# Side-chain swaps in a minibinder against a DUF4183 domain protein

The target is a DUF4183 domain-containing protein from Paenibacillaceae.

Target sequence: MSGHICRSDEKITYVTNDFLPQVIRPANIVPVVINLNSASNAFGIIFEPTTDTITIIKTAIYLTQFSIQISTISSPPPANPTSLLTFELLQNGETIIPSQTSFHSNHLDTAYVTSTLLPQLFHKGDKIQMVLSSPNPIPADTLLQIDFASITIFDIDL

Starting minibinder sequence: MEIEEEVEEFKKENEKQFEKSKEILKKIYRKKVKGTENKEEFIDYMIKYVEGEYKSIQGKKQPKPGIGLITALLLLEALIEALKEIKEELK

The two are predicted to dock like this:
Amino acid sequence: MSGHICRSDEKITYVTNDFLPQVIRPANIVPVVINLNSASNAFGIIFEPTTDTITIIKTAIYLTQFSIQISTISSPPPANPTSLLTFELLQNGETIIPSQTSFHSNHLDTAYVTSTLLPQLFHKGDKIQMVLSSPNPIPADTLLQIDFASITIFDIDL
Amino acid sequence: MEIEEEVEEFKKENEKQFEKSKEILKKIYRKKVKGTENKEEFIDYMIKYVEGEYKSIQGKKQPKPGIGLITALLLLEALIEALKEIKEELK
């Protein structure tokens, strides 16, 4: 019998930063770890609310996707600089390159950023974080706010 | 249903990403179906299973649905649609 799925339970977990906005300032050191403070059911993972870090406890291929709502807070904006902002997942401190999702902070009021759905092999003990990276400094007169952040992890038992 | 309407609204605002996710899932599950002896039975099982997971997390009591729940439901919806489309390809 081939790798029939019925020998496994596929469970979805989401890890979120709901209702606790994170303000990102020009003085913040890049990469900035995105705050996470809540997890649904923890199948295949452990999440401690104060760590912003997901620990994998079951080696498997997971479908991963993150979503972030980000707002630009400026008042008044004397200039309208454009900054390239990139959100990505780290696996044990290393960038998961296909997870990288970029946009320009072209003084948007609010934007939704959703990553590509990515199958990724995670091993027991792996540490997963979501970060904001940027090749340029955040402009001095600009504050960014992460209104909501979420990582969805789905063990597909491949 | 409040959550169902929120999920649909978010889907409409993110339609390109939803379609991309569905295409990725179709590629993954076409490979799995190709290696499976009883293809239609496997797909029917998977659809039923994923629909069950959808209902399980949708039915959890939450005073205010957050983006985590909405995006998890959308991922499951994309998978259900992908599996149904693969099933139609087998006919």

All structures and effects on binding described here are computed, so they are plausible estimates rather than measurements.

## Ala72 to Arg

Each variant is compared with the parent sequence, the best design so far. The first replaces Ala72, in binder helix 4, which rests against target Ile12 and Tyr14.

The variant is a far poorer predicted binder and has no reliable placement on the target. A long, charged arginine probably cannot fit the hydrophobic space that holds alanine's methyl group.

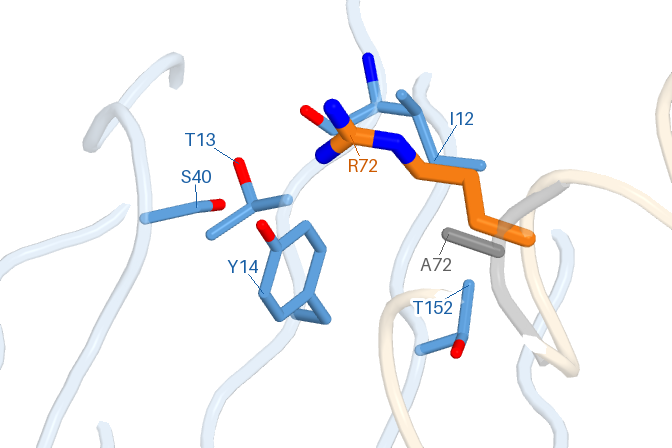
Ala72 to Arg, overlaid on the parent pose near target Ile12 and Tyr14, with the old side chain gray, the new one orange and target residues blue. Throughout, dashed lines are the polar contacts of just the one model drawn; the discussion ignores those that don't recur across predictions.

## Leu76 to Phe

One turn further along binder helix 4, Leu76 contacts target Ile12 and Phe154. Phenylalanine here gives a far poorer predicted binder, with no dependable docking. Both side chains are hydrophobic, so the likely difficulty is the size and rigidity of the ring.

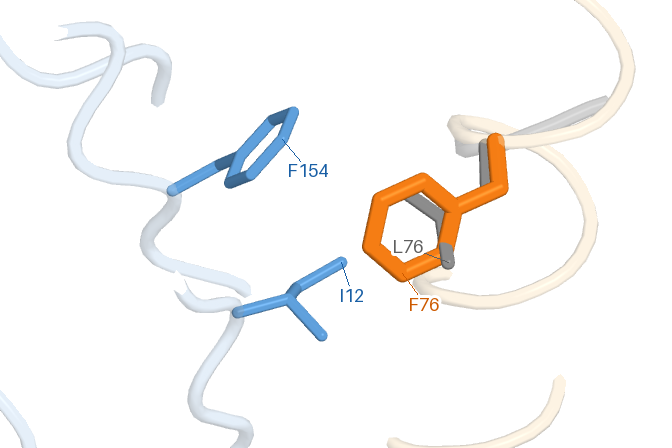
Leu76 to Phe, overlaid on the parent pose beside target Ile12 and Phe154.

## Lys32 to Trp and Glu37 to Tyr

Lys32, in binder helix 2, touches Leu158 at the target's C-terminus. Glu37 lies in a binder loop and makes no lasting target contact.

With both swaps, the design is a much poorer predicted binder and its position is uncertain. Replacing charged residues with bulky aromatics may disturb the interface edge or the binder itself, but the two effects cannot be separated.

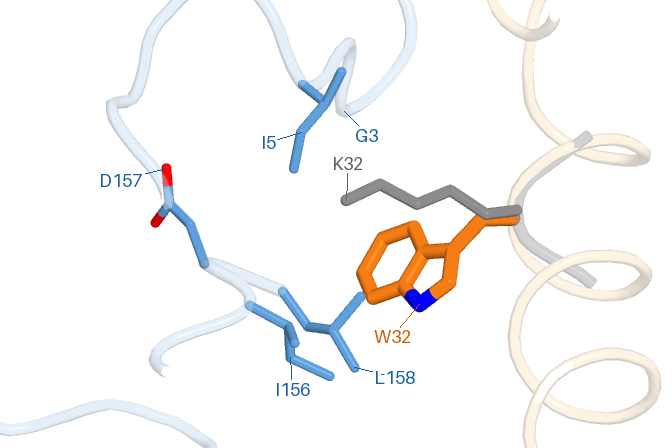
Lys32 to Trp, overlaid on the parent pose near target Ile156, Asp157 and Leu158.

## Lys60 to Gln

Lys60 sits in the binder loop after helix 3 and only grazes target Asn41. The glutamine variant is a far poorer predicted binder, with no well-defined complex. The swap removes a positive charge, but so faint a contact does not explain the loss.

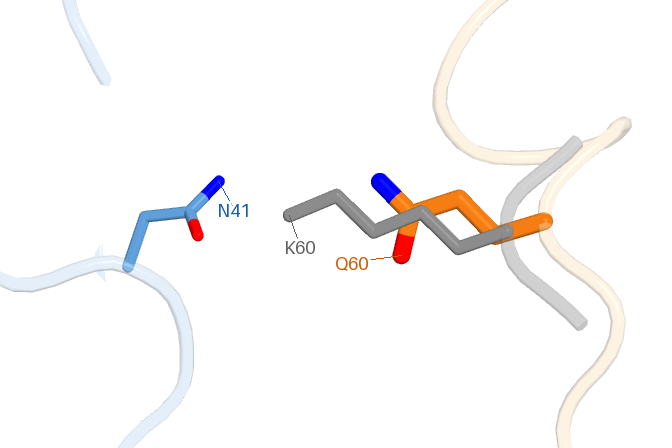
Lys60 to Gln, overlaid on the parent pose next to target Asn41.

## Tyr49 to Glu

Tyr49, in binder helix 3, leans against target Asp9. This variant is a better predicted binder and becomes the parent sequence.

Glu49 itself has no persistent target contact, and the gains appear in binder helix 2. Ile28 meets target Ile156, Tyr29 hydrogen bonds to the backbone of that residue, and Lys32 forms a salt bridge with target Asp157. Meanwhile, binder Lys64, Ala72 and Leu76 lose touch with target Phe19, Ile12 and Phe154, respectively. Removing the ring may let the binder settle closer to the target's C-terminal end.

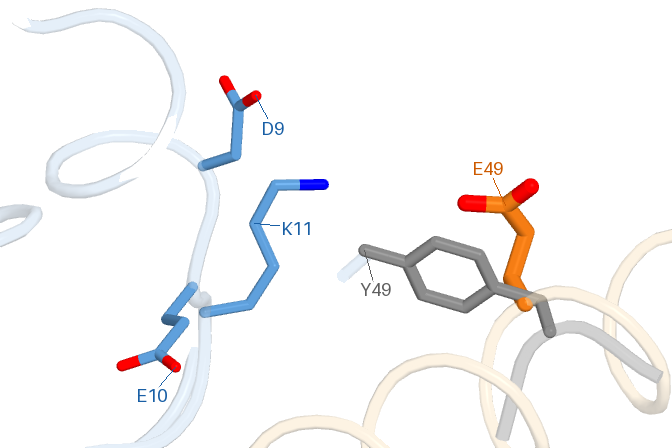
Tyr49 to Glu, with target Asp9, Glu10 and Lys11.

## Glu53 to Asn

Glu53, in binder helix 3, lies along target Glu10, Lys11 and Ile12 and hydrogen bonds to the backbone of the last two. Asparagine makes the design a far poorer predicted binder that lacks a reliable pose. In this sequence, the shorter, neutral side chain may be unable to hold the target loop as glutamate does.

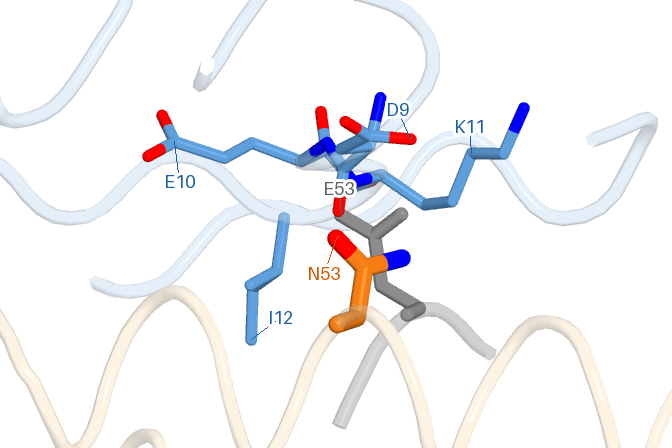
Glu53 to Asn, with the target segment from Asp9 to Ile12.

## Gln17 to Glu and Leu76 to Phe

Gln17, in binder helix 2, contacts target Thr114, while binder Leu76 now touches only target Ile12.

The double variant is a much poorer predicted binder and cannot be placed with confidence. Phe76 alone had the same effect on the starting sequence, so it may suffice here. The effect of a negative charge at position 17 remains unknown.

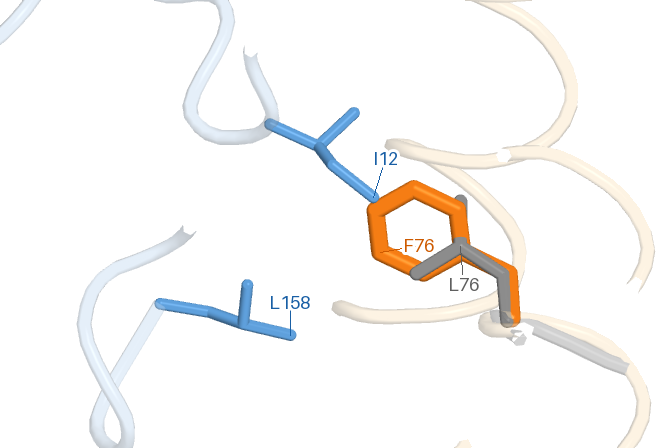
Leu76 to Phe, overlaid on the parent pose near target Ile12 and Leu158.

## Ile67 to Leu and Leu76 to Ile

These swaps exchange isomers in binder helix 4, where Ile67 contacts target Phe148 and Leu76 contacts target Ile12. The result is a far poorer predicted binder.

Both new residues keep those partners, although binder Glu53 no longer rests against target Lys11. Altered branching may shift the helix, but the contacts explain little of so large a drop, and neither swap can be singled out.

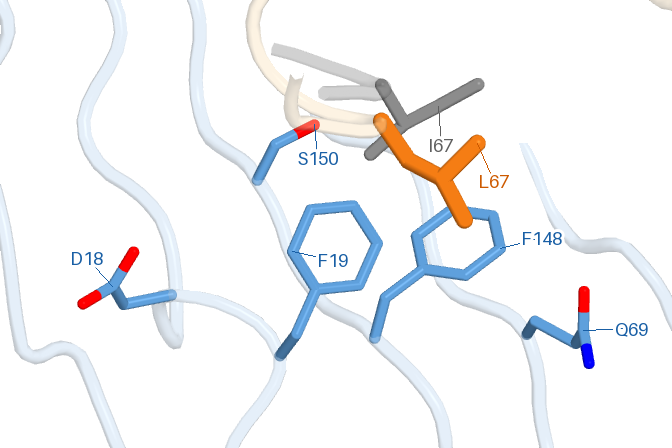
Ile67 to Leu, with target Phe19, Phe148 and Ser150.

## Leu75 to Asp

Leu75, in binder helix 4, covers target Leu117, Thr152 and Phe154. The aspartate variant is a far poorer predicted binder, and no convincing complex emerges. Burying a carboxylate against this largely nonpolar patch would cost its hydration and forfeit leucine's hydrophobic contact, which probably accounts for the loss.

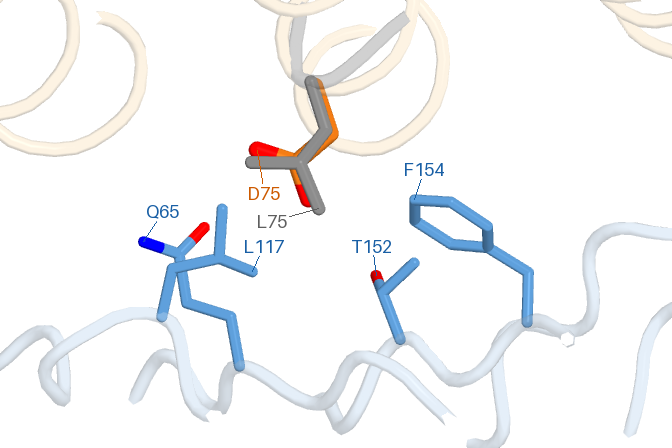
Leu75 to Asp, overlaid on the parent pose near target Leu117, Thr152 and Phe154.

## Glu53 to His

This swap puts an imidazole in place of binder Glu53, which hydrogen bonds to the backbone of target Lys11 and Ile12. It yields a much poorer predicted binder with an uncertain pose. Histidine can form hydrogen bonds, but its ring probably presents them at an unsuitable distance or angle for this loop.

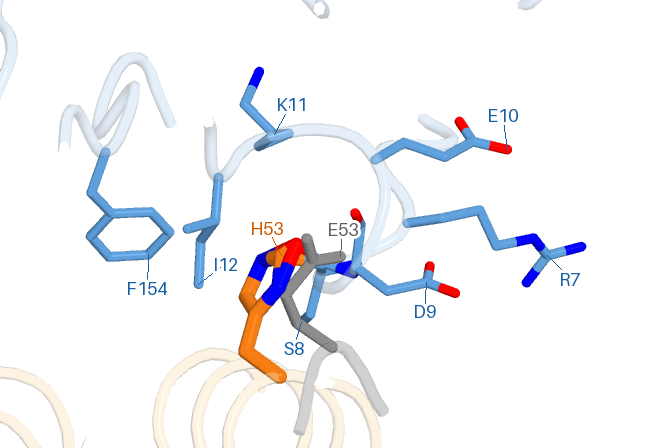
Glu53 to His, with the target segment from Arg7 to Ile12.

## Ile67 to Gln

Glutamine replaces binder Ile67, the hydrophobic partner of target Phe148. The variant is about as good a predicted binder as the parent sequence, which is retained.

Gln67 still touches Phe148. Elsewhere, binder Met46 reaches target Leu158 and binder Glu49 forms a salt bridge with target Lys11. Glutamine's methylene groups may stand in for isoleucine, or the new contacts may offset a local loss.

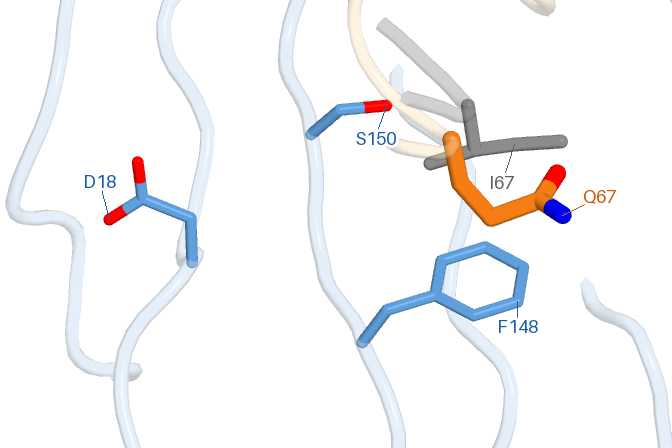
Ile67 to Gln, with target Asp18, Phe148 and Ser150.

## Gln17 to Arg and Leu75 to Met

Both swaps lengthen a binder side chain: Gln17 touches target Thr114, and Leu75 touches target Leu117, Thr152 and Phe154. Together they produce a far poorer predicted binder.

Arg17 extends to target Thr101 and Ser115 and hydrogen bonds to the backbone of Ser102 and Thr114. Met75 adds target Leu63, Thr64 and Gln65, and binder Phe10, Glu13 and Asn14 also gain contacts. However, binder Ser21 loses its hydrogen bond to target Gln65, and binder Ile24 and Ile28 part from target Leu117 and Ile156. One or both longer side chains may lever helix 2 out of position, outweighing the added contacts.

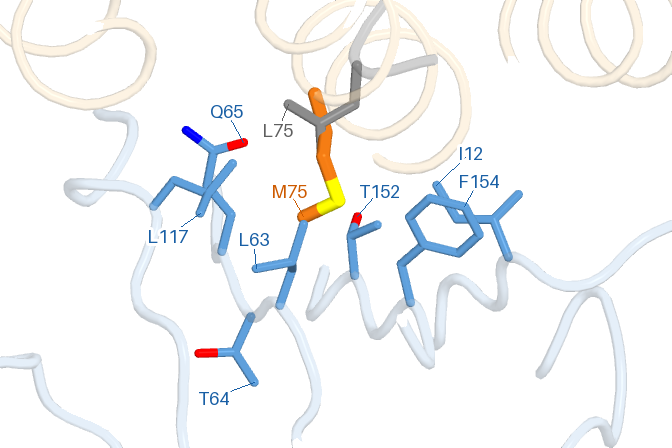
Leu75 to Met, with target Leu63, Gln65, Leu117, Thr152 and Phe154.

## Leu69 to Ser

Leu69, near the start of binder helix 4, lies against target Tyr14. With serine, the design is a better predicted binder, and it is carried forward as the parent sequence.

Ser69 keeps the Tyr14 contact. Binder Asn14 now touches target Tyr112, binder Met46 meets target Leu158, and binder Tyr45 hydrogen bonds to the Leu158 backbone, while binder Ile57 leaves target Ile12. A smaller residue probably eases crowding at Tyr14 and lets the other helices seat more closely.

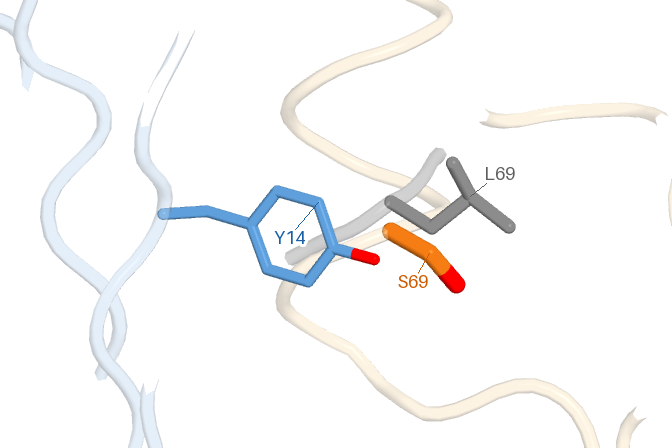
Leu69 to Ser, beside target Tyr14.

## Glu53 to Asn with Ser69 present

In the new parent sequence, binder Glu53 still lies along target Glu10 to Ile12, with the same backbone hydrogen bonds. Asparagine again gives a far poorer predicted binder that does not dock reliably. Ser69 apparently does not compensate for the shorter, uncharged side chain.

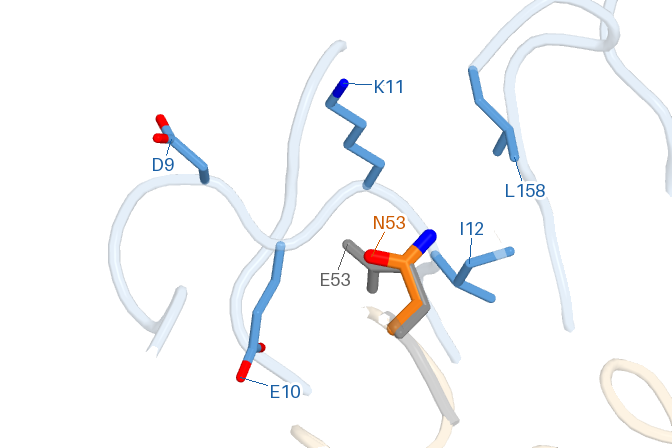
Glu53 to Asn, overlaid on the parent pose near target Asp9, Glu10, Lys11 and Ile12.

## Ile67 to Gln with Ser69 present

Binder Ile67, still against target Phe148, is again replaced by glutamine. This time the variant is a far poorer predicted binder, with no trustworthy pose.

The same swap was neutral alongside Leu69. Perhaps the start of helix 4 can spare one of these hydrophobic side chains but not both.

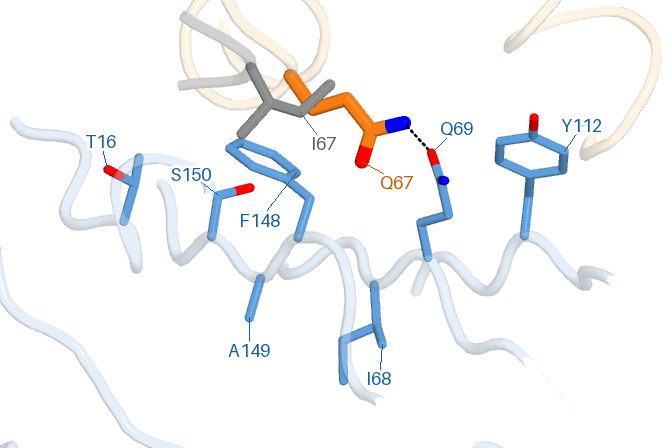
Ile67 to Gln, with target Thr16, Tyr112, Phe148 and Ser150.

## Ser21 to Asn and Glu53 to Asn

Ser21, in binder helix 2, hydrogen bonds to target Gln65, and binder Glu53 holds the backbone of target Lys11 and Ile12. The double variant is a better predicted binder and becomes the parent sequence.

Asn21 keeps the Gln65 bond and also touches target Leu117. Asn53 hydrogen bonds to the backbone of target Ser8, Glu10, Lys11 and Ile12, a role suited to an amide that both donates and accepts. Binder Ser56 bonds to the backbone of target Asp9, and binder Glu49 reaches target Leu158. Binder Asn14 and Leu75 lose contact with target Tyr112 and Gln65, respectively.

Asn53 alone was strongly unfavorable in the same parent, so Asn21 may adjust the pose enough for it to engage the loop. Asn21 is untested alone, and its independent contribution is unknown.

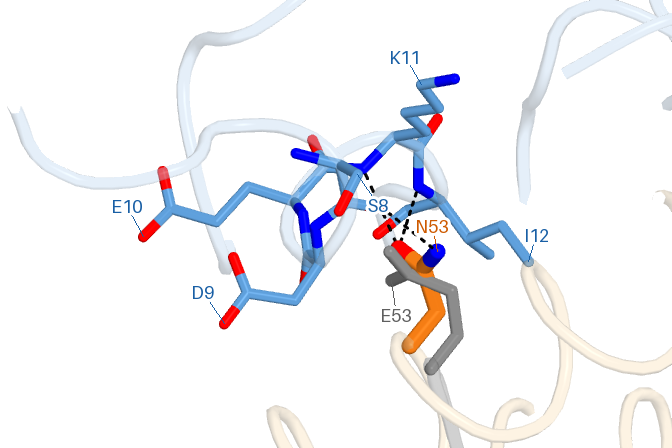
Glu53 to Asn, with the target segment from Ser8 to Ile12.

## Glu49 to Gln

Binder Glu49 now forms a salt bridge with target Lys11 and touches target Leu158. Its neutral counterpart, glutamine, makes a poorer predicted binder.

Gln49 keeps the Leu158 contact but not the salt bridge. Binder Tyr45 loses its hydrogen bond to Lys11, and the backbone of binder Ile67 and Gly68 releases target Asp18. Because the two side chains are similar in shape, the negative charge is probably what matters.

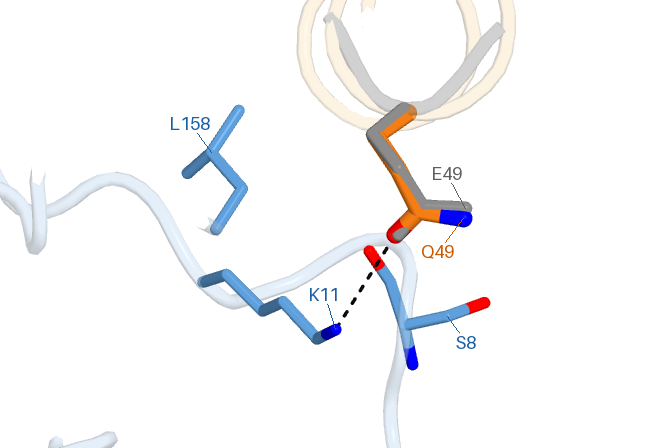
Glu49 to Gln, with target Ser8, Lys11 and Leu158.

## Ser69 to Tyr

Binder Ser69 contacts target Tyr14, and this swap sets a second aromatic ring there. The variant is a poorer predicted binder.

Tyr69 touches Tyr14 without gaining another partner. Serine is favored over both leucine and tyrosine, which suggests that space here is limited.

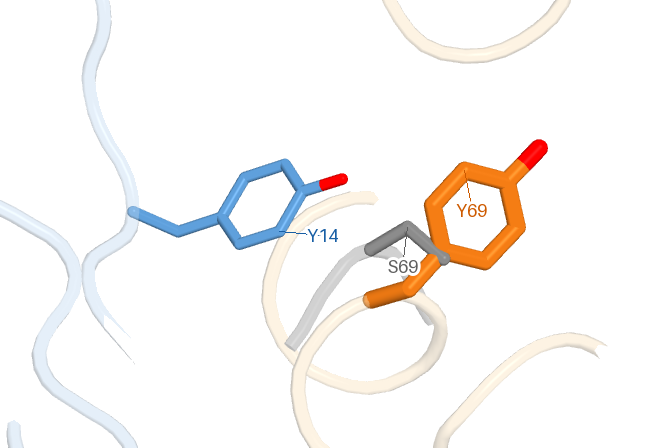
Ser69 to Tyr, beside target Tyr14.

## The overall best design

The best design carries Ser21 to Asn, Tyr49 to Glu, Glu53 to Asn and Leu69 to Ser. It is a far better predicted binder than the starting sequence, and its interface is modelled with confidence.

Final sequence: MEIEEEVEEFKKENEKQFEKNKEILKKIYRKKVKGTENKEEFIDYMIKEVEGNYKSIQGKKQPKPGIGSITALLLLEALIEALKEIKEELK

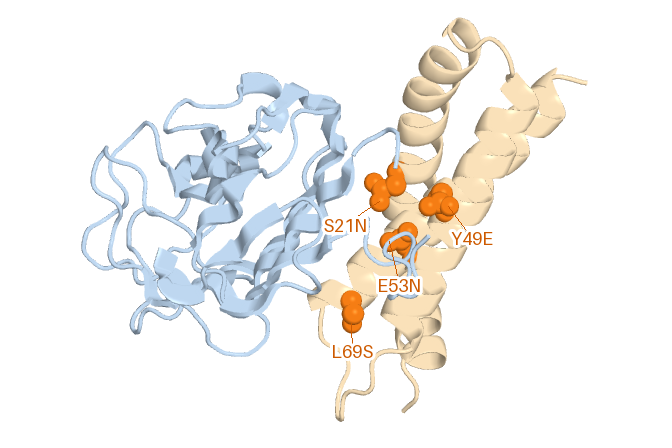
The whole final complex, with the target pale blue, the binder pale orange and the side chains that differ from the start as orange spheres.

## What the predictions favor for this target

The predictions favor compact hydrophobic side chains along binder helix 4: Ile67 on target Phe148, Ala72 on Tyr14, Leu75 on Leu117 and Thr152, Leu76 on Ile12, and Leu79 on Phe154. Position 69 does best with a small residue such as serine.

Binder helix 2 adds hydrophobic contact through Ile24 and Leu25 on target Leu117, and through Ile28 and Tyr29 on target Ile156. Its polar anchors are Asn21, bonded to target Gln65, and Lys32, paired with target Asp157.

The target loop from Ser8 to Ile12 favors polar partners from binder helix 3. These are a negative charge at position 49 for target Lys11, and a backbone hydrogen-bonding residue at position 53, either glutamate or, with Asn21 present, asparagine.

The swaps to avoid are arginine at 72, aspartate at 75, phenylalanine at 76, histidine at 53, glutamine at 60, bulky residues at 69, and glutamine at 67 alongside Ser69. Positions 53 and 67 respond differently as other residues change, so swaps there are best judged in the full sequence that will carry them.